Nanobody variants against a Cellulomonas MmcQ/YjbR family protein

The target was an MmcQ/YjbR family DNA-binding protein from Cellulomonas.

Target sequence: MATWEDVAAAVTALPDTAEPTPRRWTAHGRGLVWERPLRRSDHEALGPDAWPGEIVCVRTPDLDAKDALLASAPDVWFTTPHFHGYPAVLARLERLDADEAAEVVTDGWLSLVPRRTARAWLDAHPEVAPG

Starting nanobody, numbered sequentially along the chain: QVQLQESGGGLVQAGGSLRLSCAASGTTIRLYDAGWYRQAPGKEREFVAAITWSGRTRYADSVKGRFTISRDNAKNTVYLQMNSLKPEDTAVYYCAVRDILGGDSGRPTYWGQGTQVTVSS

A model of the two together, with the target as the first chain:
Amino acid sequence: MATWEDVAAAVTALPDTAEPTPRRWTAHGRGLVWERPLRRSDHEALGPDAWPGEIVCVRTPDLDAKDALLASAPDVWFTTPHFHGYPAVLARLERLDADEAAEVVTDGWLSLVPRRTARAWLDAHPEVAPG
Amino acid sequence: QVQLQESGGGLVQAGGSLRLSCAASGTTIRLYDAGWYRQAPGKEREFVAAITWSGRTRYADSVKGRFTISRDNAKNTVYLQMNSLKPEDTAVYYCAVRDILGGDSGRPTYWGQGTQVTVSS
Repeated sequence: MATWEDVAAAVTALPDTAEPTPRRWTAHGRGLVWERPLRRSDHEALGPDAWPGEIVCVRTPDLDAKDALLASAPDVWFTTPHFHGYPAVLARLERLDADEAAEVVTDGWLSLVPRRTARAWLDAHPEVAPG
Repeated sequence: QVQLQESGGGLVQAGGSLRLSCAASGTTIRLYDAGWYRQAPGKEREFVAAITWSGRTRYADSVKGRFTISRDNAKNTVYLQMNSLKPEDTAVYYCAVRDILGGDSGRPTYWGQGTQVTVSS
């Protein structure tokens, strides 16, 4: 079960990140992960599936990565019509594992920062991608 | 240019097993996310399994506990072990990889040509 502290820790472990407003984090000035409460149109679309708890939105590398998350754990990950065609996915924070949160945030971060920044980080962390 | 060649498909009776292989050439795929997708006639292509560059795996609910994705970076190959096969697993299975670092053209997904898996009842 992840907390907002777990999300913040995942982002601060990565360079070229910031929190310009509370619970909204950027990578290289672009939205990476943020608190995203449901809006009226989301409630209409989701009906009884609307999550009453905390909701986090995470940028995915592309739409295929988004679809993989949605298909793999639909009790955790979801989307709405508002996000159709956009590479970001929503999670029920209380159902998200903290280690998974960190991994998904890192995947999003890799897709947002310059290649040189991502390469430098990978070179400094060989344990995450052994040869 | 990344090229992917799937193998290991075929005809198998329900309850049987197959192991699919996806051999990559044209680059090393160590820093690529990889996955398997399938498409049955008249249906949209659907996600089956993924393995990230760091080794994390994800599975569609319909295959959890029966399928295992793995990778061997030394052989530049991705695998899908398919156990307890059911007729509904019948489809063309596609391997896909995506460079996690991207390039001038973004992070394109490269696809294999597919291998047929047919599960008879």

All structures and binding outcomes here are a model's in silico predictions about the interface, not measurements.

Variant 1. G102F changed a CDR3 glycine whose backbone hydrogen-bonded to target R115. Predicted binding was essentially unchanged, and the starting design remained the incumbent. F102 kept that bond and lay against target P61 and S111, while binder R107 lost its own contact with S111. The ring may have largely traded one contact for another.

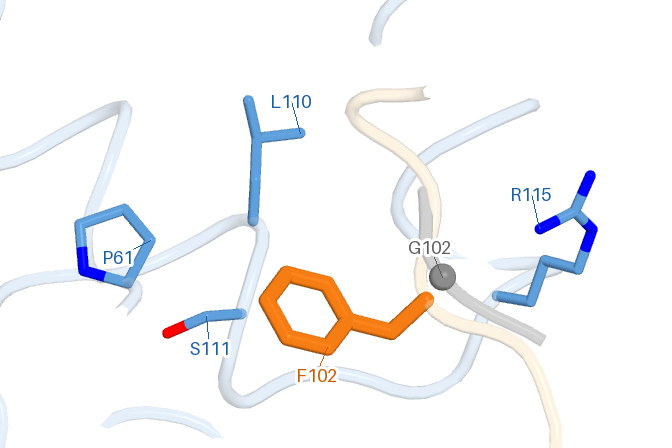
Binder G102F with target P61, L110, S111 and R115, showing the old side chain in gray, the new one in orange and target residues in blue. Each close-up shows one of several predicted models, with close polar atoms joined by dashes; the text goes by what most predictions agree on, which may be fewer bonds.

Variant 2. R58Q+T109M changed a CDR2 arginine that contacted target L69 and formed a salt bridge with E100, along with a CDR3 threonine that grazed target D62 and D64. The pair was predicted to be neutral and was not kept. Q58 met target S72 and M109 met target D64, while binder D99 lost its salt bridge to target R115. The new contacts may have offset the lost charge pairs, but neither change was tested alone.

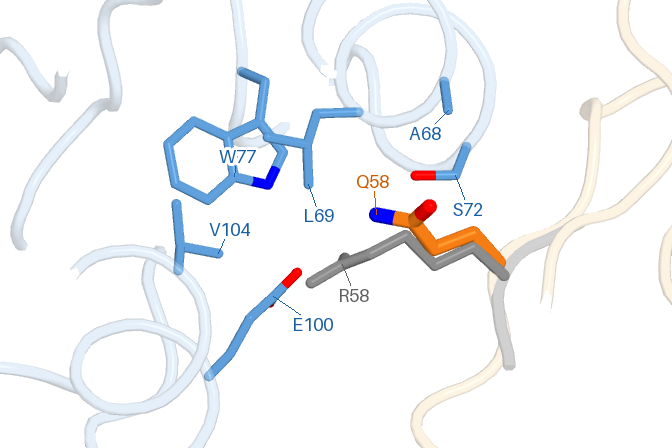
Binder R58Q with target A68, L69, S72, W77, E100 and V104.

Variant 3. R56N replaced a CDR2 arginine that formed salt bridges with target E103 and D107. It scored about level with the incumbent, which stayed. N56 hydrogen-bonded to E103, and binder R58 gained a salt bridge to the same glutamate. That neighboring arginine plausibly covered for the missing charge.

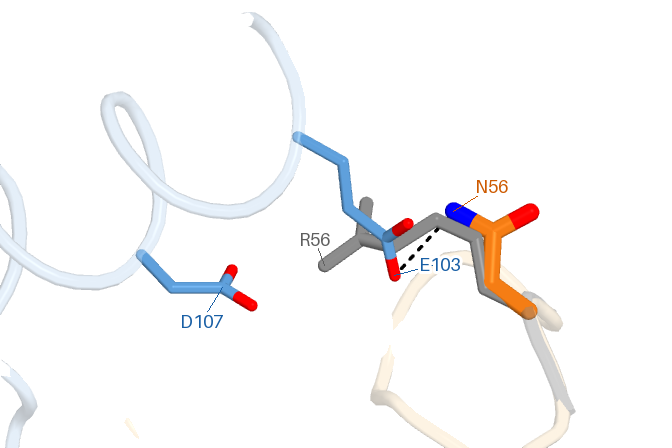
Binder R56N with target E103 and D107.

Variant 4. T52N altered a CDR2 threonine in marginal contact with target D107. The change was predicted to improve binding, and this variant became the incumbent. N52 itself only brushed target E103 and D107. However, binder W53 gained a hydrogen bond to D107, binder R56 reached target E100, and binder R30 no longer sat close to the like-charged target R119. The benefit therefore seemed indirect, arising from how other side chains settled.

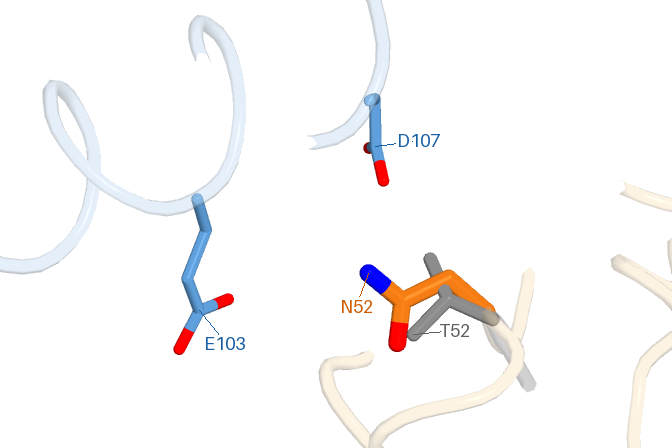
Binder T52N with target E103 and D107.

Variant 5. S54R replaced a CDR2 serine that scarcely reached target E103, V128 and P130. It scored above the incumbent and was carried forward. R54 lay against target E103 and formed a salt bridge with D107. A long, positive side chain probably suited this acidic helix because it spanned a gap that serine could not.

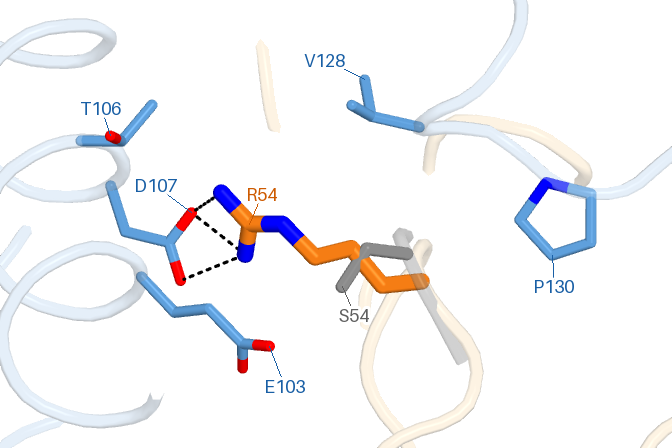
Binder S54R with target E103, T106, D107, V128 and P130.

Variant 6. G102E put a carboxylate in place of the CDR3 glycine, which now only skimmed target R115. Predicted binding was reduced, and the glycine stayed. E102 made faint contact with target S111 and R115 but formed no salt bridge. Since phenylalanine had been tolerated here, bulk alone was an unlikely cause. The cost may have come from bringing a charge to the interface without a partner.

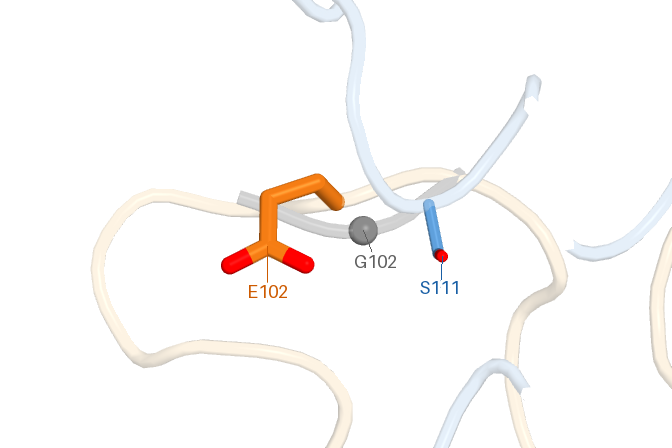
Binder G102E with target S111.

Variant 7. L31F enlarged a CDR1 leucine lying at the edge of contact with target R119, L122 and A129. The change was predicted to be deleterious and was dropped. F31 rested on target L122, but binder L101 lost its contact with that residue. In this setting, the ring may have displaced a useful hydrophobic contact.

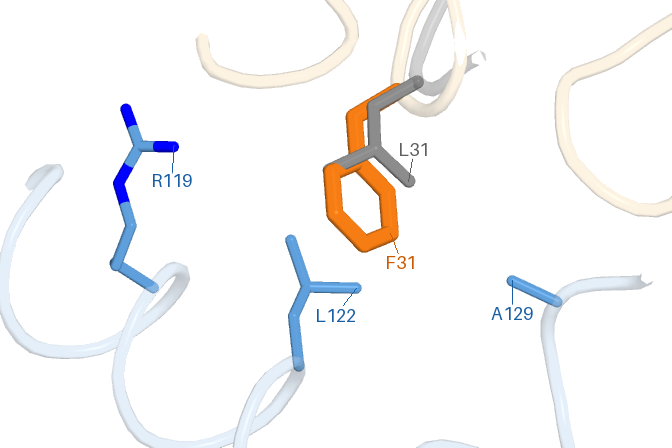
Binder L31F with target R119, L122 and A129.

Variant 8. R58Y replaced the CDR2 arginine that at this point contacted target L69 and S72 and paired with E100. It was predicted to stabilize the complex and entered the incumbent. Y58 gave up the salt bridge and lay across target A68, L69 and S72. The backbone of binder Y59 gained a hydrogen bond to S72, framework K64 also settled against S72, and binder R98 met target D64. An aromatic ring probably fitted this largely nonpolar stretch of helix better than arginine or glutamine did.

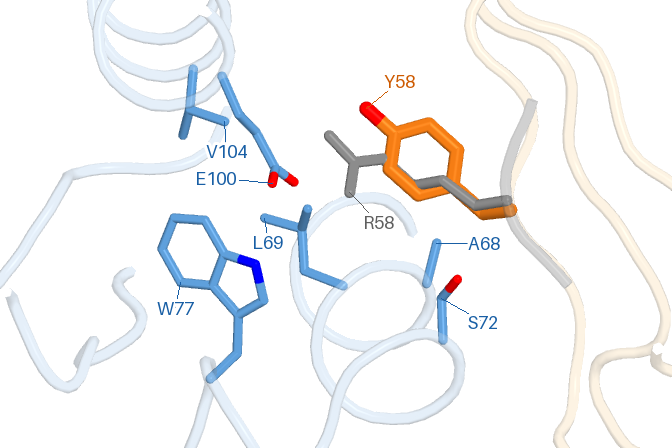
Binder R58Y with target A68, L69, S72, W77, E100 and V104.

Variant 9. R30S+N52T removed a CDR1 arginine that hydrogen-bonded to the backbone of target A129, and restored the original threonine where CDR2 N52 had grazed target D107. Predicted binding was improved, and both changes were kept. S30 only brushed target P130, and T52 remained marginal to D107. Binder Y58 gained a hydrogen bond to target E100 but left A68, while binder R56 settled against target E103. Binder R54 lost its salt bridge to target D107, and binder D33 now sat near that like charge. These mixed shifts gave no clear explanation, and neither change could be credited alone.

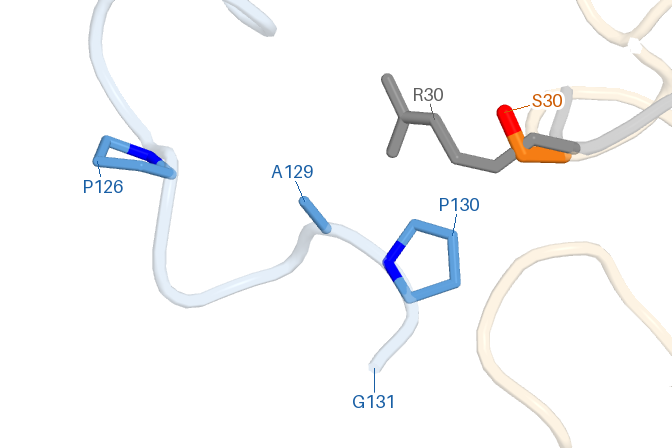
Binder R30S with target P126, A129, P130 and G131.

Variant 10. R54S+G102R shortened the CDR2 arginine that rested on target E103 and V128, and replaced the CDR3 glycine that skimmed target L110, S111 and R115. The variant scored far below the incumbent and was discarded. S54 hardly reached the target. R102 contacted target S111 and V113 and hydrogen-bonded to the backbone of L112 and V113, but it came close to the target's own positively charged R30. Binder Y58 and Y59 also lost their hydrogen bonds to target E100 and S72. Either charge repulsion or the loss of reach at position 54 could have been responsible.

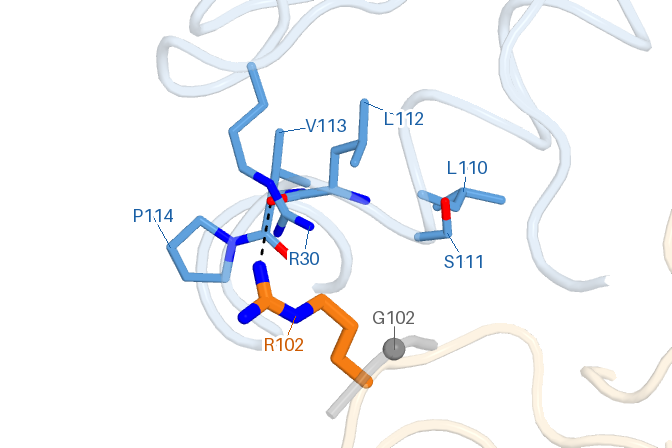
Binder G102R with target R30, L110, S111, L112, V113 and P114.

Variant 11. W53M replaced a CDR2 tryptophan that hydrogen-bonded to target D107 and nestled against L110, L122 and V128. The change was predicted to be neutral, so tryptophan was retained. M53 kept only the L122 contact. Binder R54, however, now reached target W121 and L122 and formed a salt bridge with E103, which binder R56 lost. This rearrangement may have compensated for the smaller side chain.

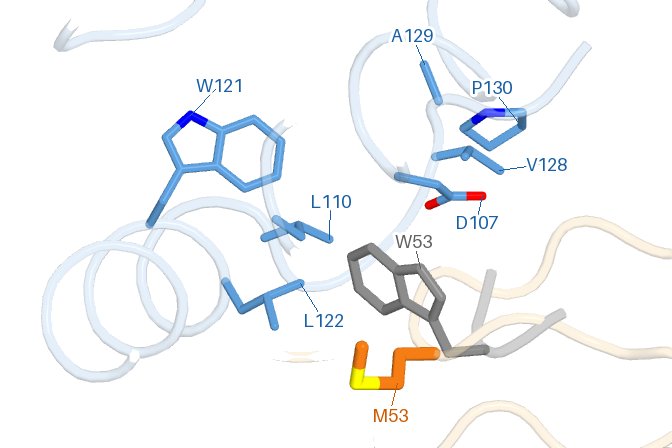
Binder W53M with target D107, L110, W121, L122, V128, A129 and P130.

Variant 12. R54T put a short, branched residue in place of the CDR2 arginine lying against target E103 and V128. It was predicted to impair binding severely and was not adopted. T54 made only glancing contact with target E103, V128 and P130. Binder Y59 lost its backbone bond to target S72, and binder R107 lost its salt bridge to target D62. As with serine, the side chain probably lacked the reach and charge this site favored, suggesting that R54S could have accounted for much of the drop in variant 10.

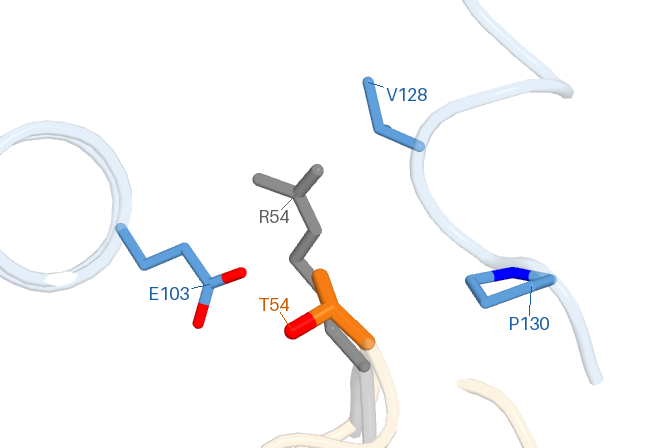
Binder R54T with target E103, V128 and P130.

Variant 13. I100G removed a CDR3 side chain that sat against target L110 and L122. Predicted binding was greatly reduced, and the incumbent stood. G100 retained just a trace of contact with L110. Binder W53 and Y59 lost their hydrogen bonds to target D107 and S72, and binder R98 no longer rested on target D64. The likely cost was leaving the target's leucines less well covered, perhaps compounded by a more flexible loop.

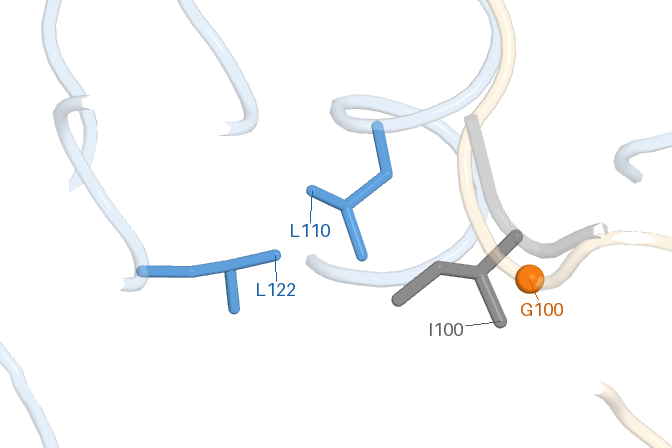
Binder I100G with target L110 and L122.

Variant 14. L31F was applied to the current incumbent, in which the CDR1 leucine lightly touched target R119, L122 and P130. The variant scored about the same and was not kept. F31 contacted target L122 and P130, and no contact was lost elsewhere. Unlike in variant 7, binder L101 had no hold on L122 to give up, which may explain why the ring was tolerated.

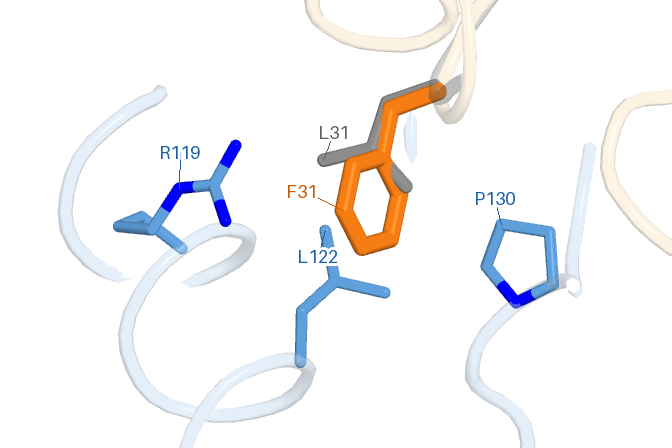
Binder L31F with target R119, L122 and P130.

Variant 15. R98K exchanged a CDR3 arginine that formed salt bridges with target D62 and D64 and rested on D64. Predicted binding was effectively unchanged, leaving the incumbent in place. K98 preserved the salt bridges and lay against both aspartates. This acidic patch appeared to accept either long, positive side chain.

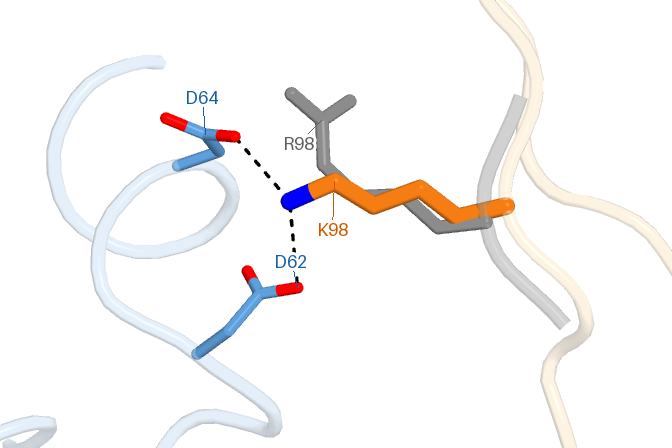
Binder R98K with target D62 and D64.

Variant 16. R56S shortened the CDR2 arginine that lay along target E100 and E103 and formed a salt bridge with E103. The change was predicted to destabilize the complex strongly and was rejected. S56 hydrogen-bonded to E103. Binder R54 regained its salt bridge to target D107 but left V128, and binder Y58 and Y59 lost their hydrogen bonds to target E100 and S72. R56N had been neutral when binder R58 could pair with E103, whereas Y58 offered no such charge. That difference, or serine's smaller size, may explain the contrast.

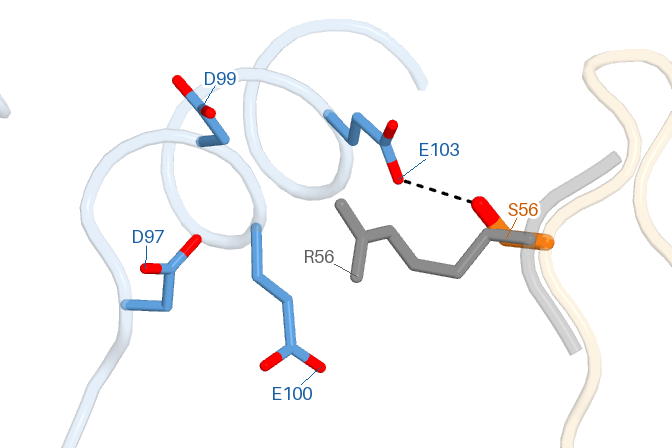
Binder R56S with target D97, D99, E100 and E103.

The best design overall was variant 9, which differed from the start by R30S+S54R+R58Y, position 52 having returned to threonine. It scored far above the starting nanobody, and its interface was predicted with confidence.

Final sequence: QVQLQESGGGLVQAGGSLRLSCAASGTTISLYDAGWYRQAPGKEREFVAAITWRGRTYYADSVKGRFTISRDNAKNTVYLQMNSLKPEDTAVYYCAVRDILGGDSGRPTYWGQGTQVTVSS

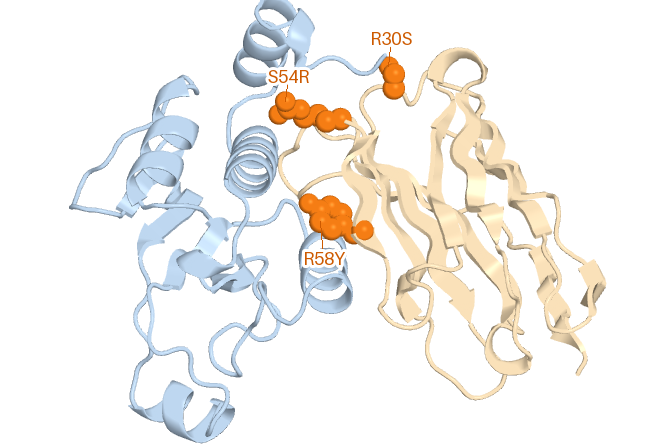
The whole final complex, with the target in pale blue, the binder in pale orange and the side chains that differ from the start as orange spheres.

The predictions favored a binder whose CDR2 met the target's acidic helix, around E100, E103 and D107, with long, positive side chains at positions 54 and 56. Beside them, tyrosine was preferred at binder position 58, covering target L69 and S72 and hydrogen-bonding to E100. The hydrophobic patch around target L110 and L122 called for nonpolar bulk at binder position 100, while position 53 accepted tryptophan or methionine. At binder position 98, arginine and lysine served about equally against target D62 and D64. Binder F47 on target A68 and A71, and binder D99 and L101 at target R115, also contributed to the modelled interface but were never varied.

The predictions disfavored short residues at binder position 54, glycine at 100, glutamate at 102, and serine at 56 alongside Y58. Arginine at 102 remained suspect because it approached target R30, though it was never tested alone. Added aromatic bulk at binder positions 31 and 102 made new contacts but brought no predicted gain in binding.